Biochemist: What is the target?

Structural biologist: A winged helix-turn-helix transcriptional regulator from Polyangiaceae, possibly just one domain of it. The binder is a nanobody.

Biochemist: The target sequence is: MPNPHPPSPSKVHGPDVEVDLERRRVRCRGESIELTPSEFGVLVALWERPGVVLTRAQLMQRGAEADGQVTERAIDTHVRRIRGKFRPFGVDPIGTVHGVGYRASEG

The starting nanobody is: EVQLQESGGGLVQAGGSLRLSCAASGSTSSIYYTGWYRQAPGKQREVVAVIYTSGKIYYVDSVKGRFTISRDNAKNTVYLQMNSLKPEDTAVYYCNVNNLDSDGGEEWGKGTLVTVSS

Predicted structure:
């Protein structure tokens, strides 16, 4: 009996949010959300490991891999922009852990 | 900073139509989306329709097929055409923008009242 090769995870999702790693595409309630490369990198960093709190330095590293101009101060701006892009759907994909960093919402 | 001026609200009979306008001025080059929200008495403010800079459009299910959002870039104005109005559409309608250069990201108009009589 052939044992099909298990697919590598290409998507990370919650009830309302789907992140497609291969196509670099984010959807909220079925609608595409257009993120910049660094915004996508930040969101993916959080959503690949639900429940894990990432510091600004850790997020900066993931954002810099997508766009080399991301700084620590820019992480807060990226989070605000991501949140704003989801806001029409009534969804906040990112939780703040005050004094520590950020995590995926409902990990 | 973006300033928003709404117009077009009023009283209309059920089944009728209204067109709302939201004229934007100021630093409009950083707008990511413009939207219409509404707040009925005793209810939370809810999204109605959003048009993104890309041209992509989102509608809440209760207005699909009845409301149309559109944009005139030459006038920096976004419109909401509301057809087949129902008493349940009665609300204060607010224009807002997501402005990528604004701290906090959102700027709001003052609202315009729409009343749909049965």
């Amino acid at each position: 009996m052939p044992n099909p090769h298990p697919p590598s995870p290409s998507k990370v999702h919650g009830p309302d949010v789907e992140v497609d790693l291969e196509r670099r595409r984010v959807r909220c309630r079925g609608e595409s959300i257009e993120l910049t490369p660094s915004e996508f990198g930040v969101l993916v960093a959080l959503w690949e490991r639900p429940g894990v709190v990432l510091t600004r330095a850790q997020l900066m590293q993931r954002g810099a891999e997508a766009d080399g101009q991301v700084t620590e101060r820019a992480i807060d701006t990226h989070v605000r922009r991501i949140r704003g892009k989801f806001r029409p759907f009534g969804v906040d994909p990112i939780g703040t852990v005050h004094g520590v960093g950020y995590r995926a919402s409902e990990g | 900073e973006v300033q928003l001026q709404e117009s077009g609200g009023g009283l209309v009979q059920a089944g009728g139509s209204l067109r709302l306008s939201c004229a934007a001025s100021g630093s409009t080059s950083s707008i990511y989306y413009t939207g219409w929200y509404r707040q009925a008495p005793g209810k939370q403010r809810e999204v109605v329709a959003v048009i993104y800079t890309s041209g992509k459009i989102y509608y809440v299910d209760s207005v699909k097929g009845r409301f149309t959002i559109s944009r005139d870039n030459a006038k920096n104005t976004v419109y909401l055409q509301m057809n087949s109005l129902k008493p349940e559409d009665t609300a204060v309608y607010y224009c807002n923008v997501n402005n990528l250069d604004s701290d906090g990201g959102e700027e709001w108009g003052k609202g315009t009242l729409v009343t749909v009589s049965s």

Which site are we discussing?

Structural biologist: The target's helical residues Thr77, Arg80, Arg81, Gly84, Lys85, Arg87, Pro88 and Phe89, plus loop residues Glu31, Ser32 and Glu34. Numbering is sequential along each chain, not an antibody scheme. All structures and binding outcomes here are predicted from models of the complex, not measured.

Biochemist: Is predicted binding impaired by K56R/G104K in the nanobody?

Structural biologist: Not at all; it's greatly enhanced, and this becomes the baseline. The starting design has no reliable placement on the target. Now Arg56 in CDR2 grazes target Ser32, and Lys104 in CDR3 grazes target Arg80. Such light contacts don't explain the gain, and neither substitution can be credited alone.

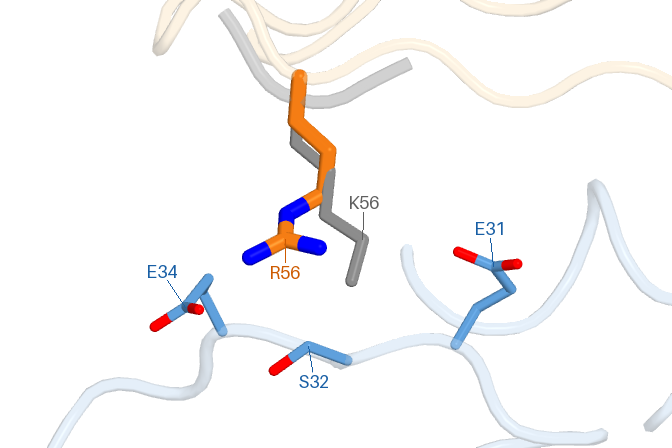
K56R near target Glu31, Ser32 and Glu34, with the old side chain gray, the new one orange and target residues blue. Each close-up shows one of several predicted models, with close polar atoms joined by dashes; the description keeps to bonds found in a majority of the models.

Biochemist: After S102Y, does predicted binding go down?

Structural biologist: Yes, sharply, so the baseline stays. Ser102 in CDR3 makes a backbone hydrogen bond to target Arg80, but with tyrosine the nanobody has no dependable pose. The ring may be too bulky there.

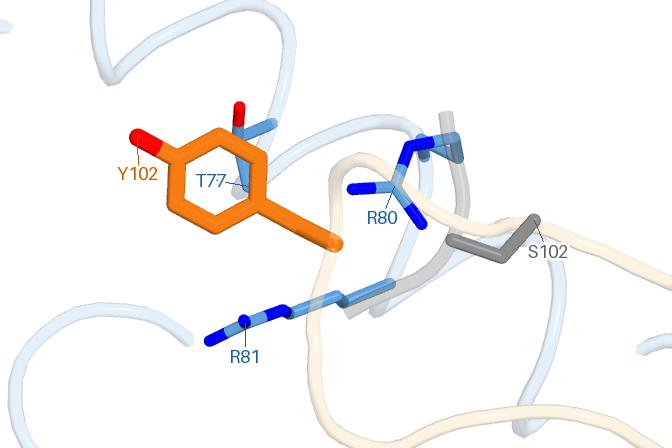
S102Y laid onto the earlier pose, with target Thr77, Arg80 and Arg81.

Biochemist: Will the target be bound less tightly after N99D?

Structural biologist: No, more tightly in the model, and we carry it forward. This CDR3 position only brushes target Arg80 before and after, and binder Asn98 loses a hydrogen bond to the target's Gly84 backbone. Contacts don't explain the gain, though a negative charge may suit this arginine-rich helix.

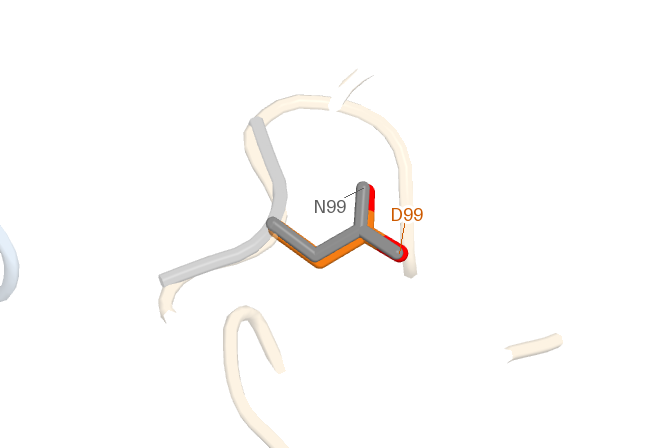
N99D, with no target residue close enough to be drawn.

Biochemist: Does Y32L/S102D/G105W impair predicted binding?

Structural biologist: Yes, severely, and it's discarded. In the baseline, Tyr32 in CDR1 rests against target Lys85, while in CDR3 Ser102 hydrogen-bonds to target Arg80 and Gly105 skims it. The variant has no trustworthy pose, and any of the three could be responsible.

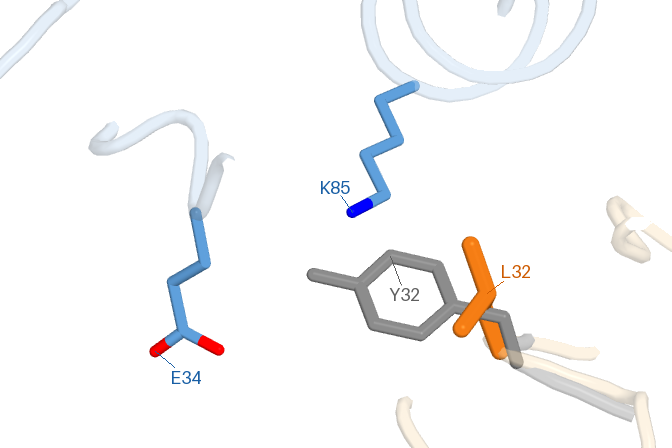
Y32L laid onto the earlier pose, with target Glu34 and Lys85.

Biochemist: Does binding drop in the model with S30G/Y58K/N98L?

Structural biologist: No, it rises, giving a new baseline. Tyr58 in CDR2 lies against target Glu31 and Phe89; lysine instead forms a salt bridge with Glu31 and lays its chain against Pro88 and Phe89. In CDR3, Asn98 only skims target Gly84, Lys85 and Arg87, whereas leucine nestles against Gly84 and Lys85. Position 30 in CDR1 makes no steady contact either way.

Elsewhere, binder Tyr33 gains packing against Gly84 and Tyr37 against Arg87, and Ser102's backbone bond moves from Arg80 to Arg81. Binder Arg56 loses a hydrogen bond to the Ser32 backbone, and Asp101 a salt bridge with Arg81. Better packing and charge pairing plausibly outweigh those losses, but the credit can't be divided.

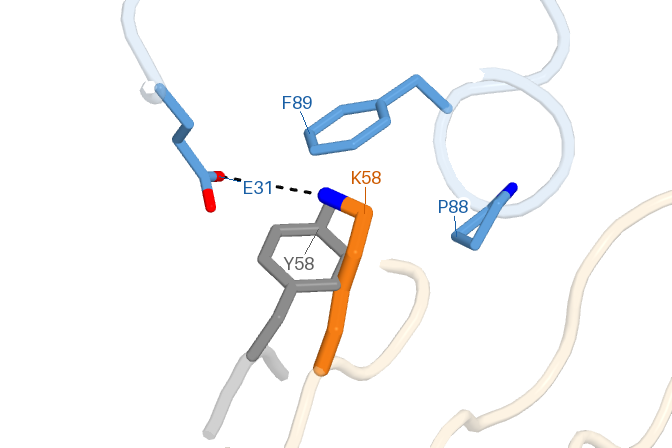
Y58K with target Glu31, Pro88 and Phe89.

Biochemist: Is the target expected to be held less tightly after Y52S?

Structural biologist: Yes, far less tightly, so we keep tyrosine. Tyr52 in CDR2 only lightly meets target Pro88 and Phe89, and serine has no steady contact. That hardly accounts for so large a loss; perhaps the ring also supports the binder's loops.

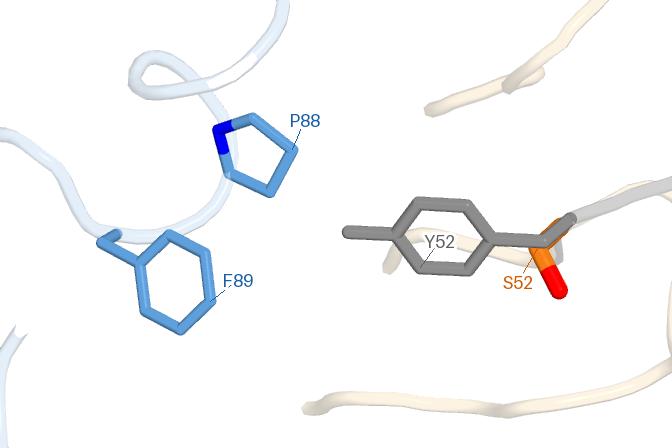
Y52S with target Pro88 and Phe89.

Biochemist: Is modelled binding impaired by Y32N?

Structural biologist: Yes, heavily, and the baseline stands. Tyr32's packing against target Lys85 disappears, as does binder Leu100's against Arg81. An aromatic ring can cover the hydrocarbon part of a lysine, which a short, polar asparagine probably cannot.

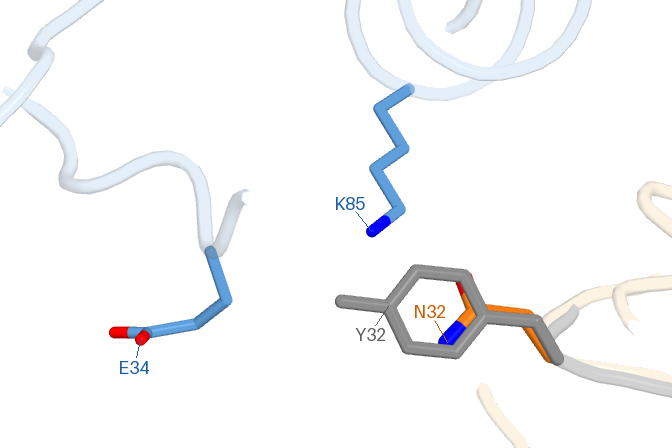
Y32N with target Glu34 and Lys85.

Biochemist: After R56E, does predicted binding fall?

Structural biologist: No, it stays about level, and Arg56 is retained. Its salt bridge with target Glu31 gives way to two negative charges close together, which would normally be unfavorable. The bridge seems dispensable, perhaps because binder Lys58 also pairs with Glu31.

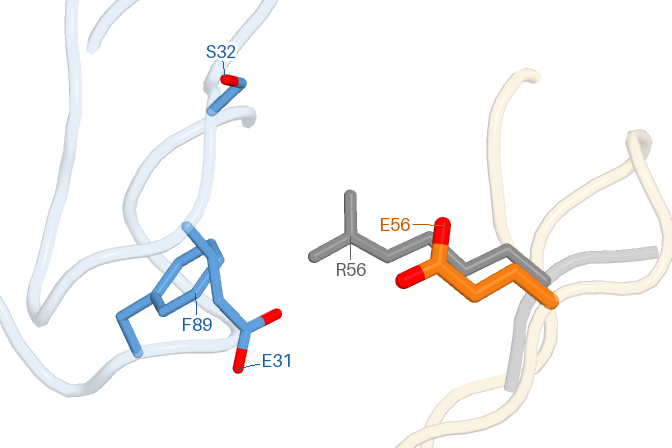
R56E with target Glu31, Ser32 and Phe89.

Biochemist: Will D103G loosen the predicted hold on the target?

Structural biologist: No, it's about equally tight, so the baseline stays. This CDR3 residue bonds to target Arg80 through its backbone, which glycine does too. Binder Ser102's bond to Arg81 is lost at no evident cost.

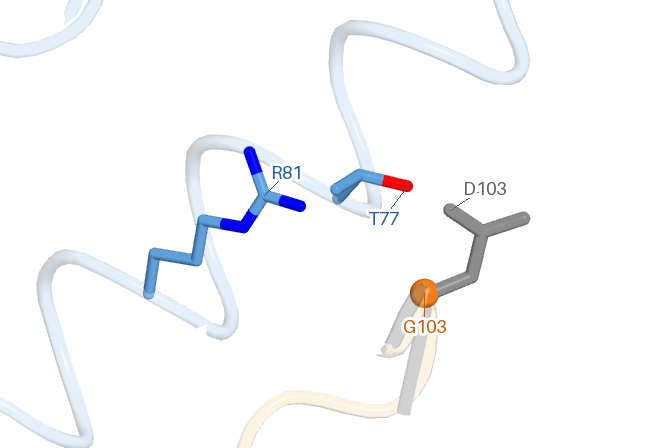
D103G with target Thr77 and Arg81.

Biochemist: Is predicted binding impaired by R56K/E106Y?

Structural biologist: Yes, impaired, and neither is kept. Lys56 merely grazes target Glu31, without arginine's salt bridge. Glu106 in CDR3 sits against target Gly84 and forms a salt bridge with Arg87; tyrosine only leans on Arg87. Ser102's bond to Arg81 also goes. Since position 56 tolerates charge reversal, I suspect E106Y, though it isn't isolated.

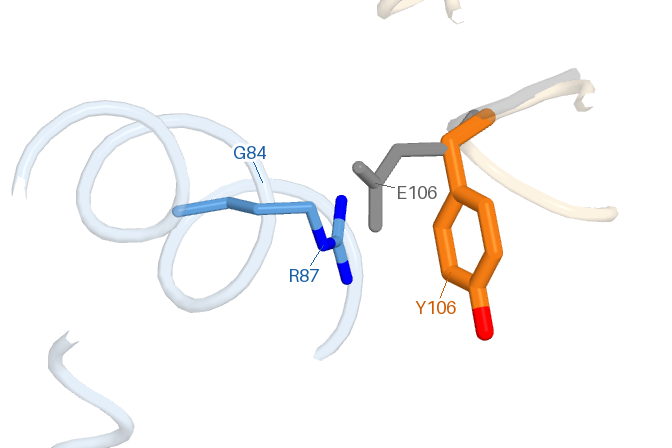
E106Y with target Gly84 and Arg87.

Biochemist: With D103N, does computed binding go down?

Structural biologist: No, it holds roughly level, and the baseline is unchanged. Asparagine keeps the backbone bond to target Arg80. Together with the glycine result, that suggests this side chain's charge matters little.

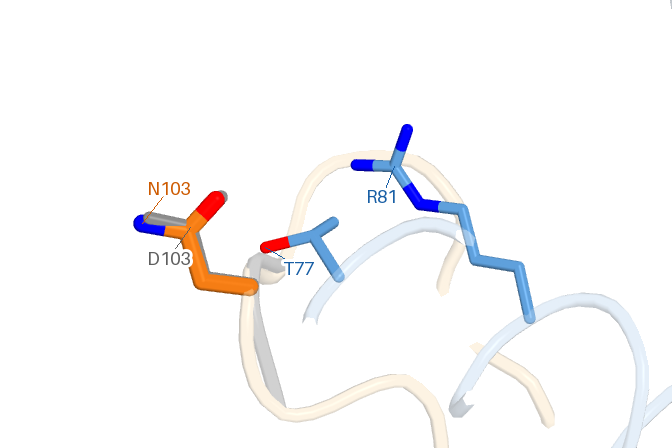
D103N with target Thr77 and Arg81.

Biochemist: Will the target be bound less tightly after S102D/E106Q?

Structural biologist: Yes, less tightly by prediction, so both are dropped. Asp102 loses serine's bond to target Arg81 and has no steady contact. Gln106 no longer packs against target Gly84 and offers Arg87 a neutral hydrogen bond in place of the salt bridge. Binder Arg56 regains its bond to the Ser32 backbone. This again hints that the charge at 106 matters, but Asp102 may contribute.

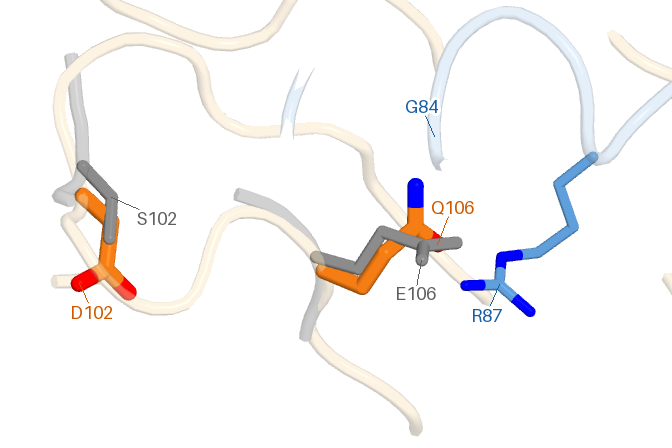
E106Q and S102D, with target Gly84 and Arg87.

Biochemist: Does Y33M/D101E impair binding in the model?

Structural biologist: Yes, greatly; the baseline remains. Tyr33 in CDR1 hydrogen-bonds to the target's Gly84 backbone and fits against Gly84 and Pro88. Methionine keeps only the Pro88 contact, and binder Glu106 also loses its packing against Gly84. Position 101 in CDR3 just brushes target Arg81 either way. New backbone bonds from binder Asp99, Asp103 and Lys104 to Arg81, Thr77 and Arg80, respectively, don't compensate. Losing the tyrosine is the likelier cause, though not tested alone.

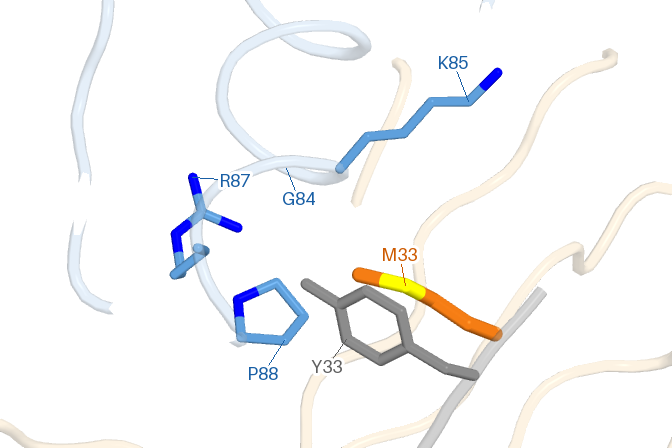
Y33M with target Gly84, Lys85, Arg87 and Pro88.

Biochemist: After K104Q, does predicted binding decline?

Structural biologist: No, it's much the same, and lysine stays. Both residues only skim target Arg80, and Ser102's bond to Arg81 again proves expendable. A positive charge seems unnecessary here.

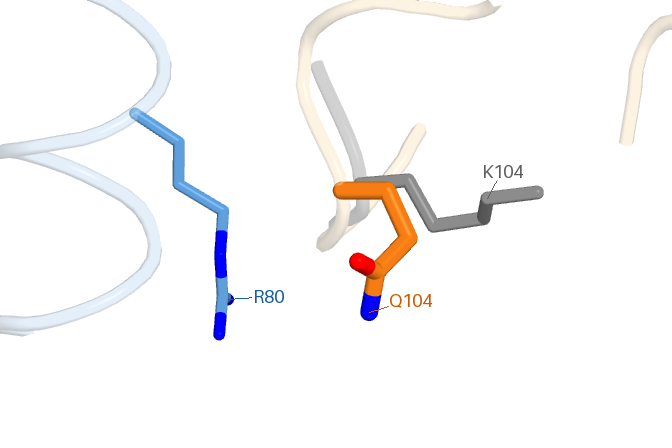
K104Q with target Arg80.

Biochemist: Is the target predicted to be held less tightly after Y32L/K58S?

Structural biologist: Yes, far less tightly, and the variant is set aside. Leu32 contacts target Gly84 instead of Lys85. Ser58 only grazes target Glu31 and Phe89, giving up lysine's salt bridge and packing, and binder Asp103 loses its bond to Arg80. Either substitution could be costly, although every variant lacking Tyr32 fares much worse.

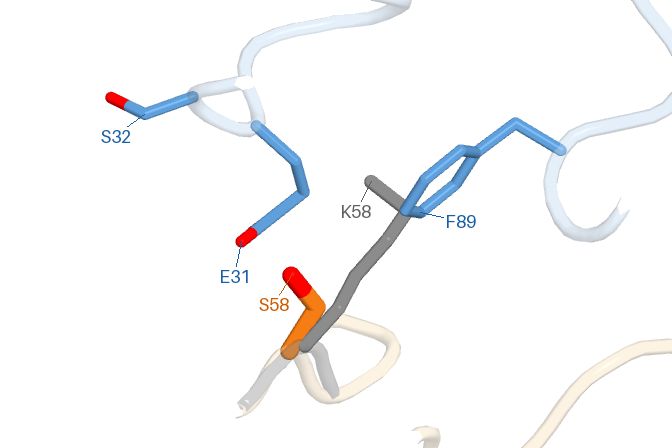
K58S with target Glu31, Ser32 and Phe89, the old binder laid onto the new pose.

Biochemist: Is predicted binding impaired by S102T/K104E?

Structural biologist: No, it's about preserved, and the baseline stays. Threonine keeps the backbone bond to target Arg81, and Glu104 skims Arg80 as lysine does. Even reversing that charge makes little apparent difference.

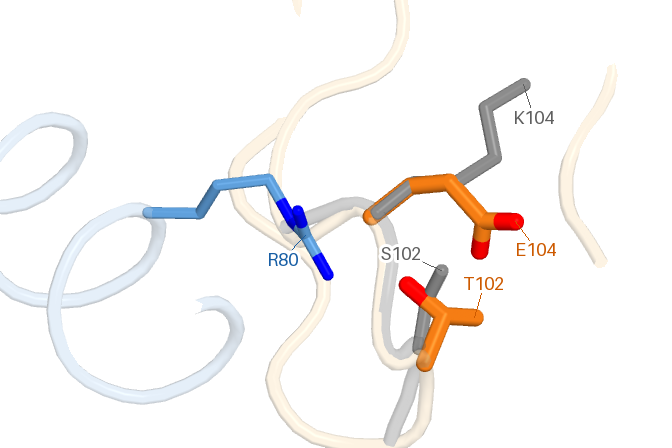
S102T and K104E with target Arg80.

Biochemist: Which design is best overall?

Structural biologist: The one carrying S30G/K56R/Y58K/N98L/N99D/G104K. Its modelled interface is confident, and it is predicted to bind far better than the start.

Its sequence is: EVQLQESGGGLVQAGGSLRLSCAASGSTSGIYYTGWYRQAPGKQREVVAVIYTSGRIKYVDSVKGRFTISRDNAKNTVYLQMNSLKPEDTAVYYCNVLDLDSDKGEEWGKGTLVTVSS

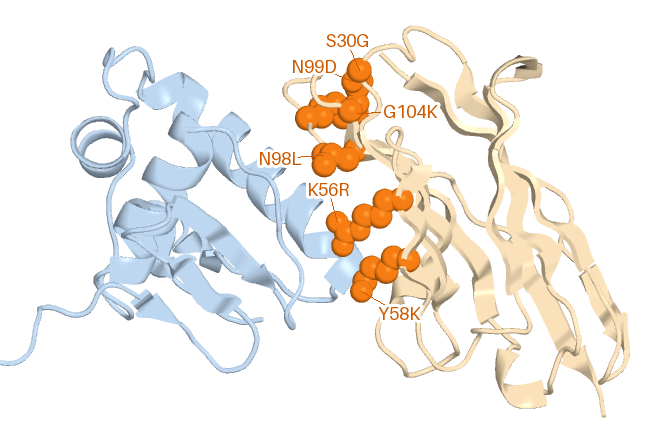
The final complex, with the target pale blue, the binder pale orange and side chains that differ from the start as orange spheres.

Biochemist: So what does this target want from a binder?

Structural biologist: The predictions favor close cover of the target's Gly84, Lys85, Pro88 and Phe89, flanked by complementary charges. On the binder, that means tyrosines at 32 and 52, and probably at 33, where it both packs and hydrogen-bonds. Hydrophobic Leu98 adds cover, Val47 and Val50 meet Pro88, and framework Tyr37 meets Arg87. A long, positive side chain at 58 suits Glu31, and an acidic one at 106 suits Arg87, though both inferences rest on combined substitutions. Aspartate is favored over asparagine at 99.

Binder residues 100, 102 and 103 hold target Arg80 and Arg81 largely through backbone bonds, and positions 56, 103 and 104 tolerate changes of charge. The predictions argue against shrinking the tyrosines or placing a bulky ring at 102 and, less certainly, against removing the charges at 58 and 106.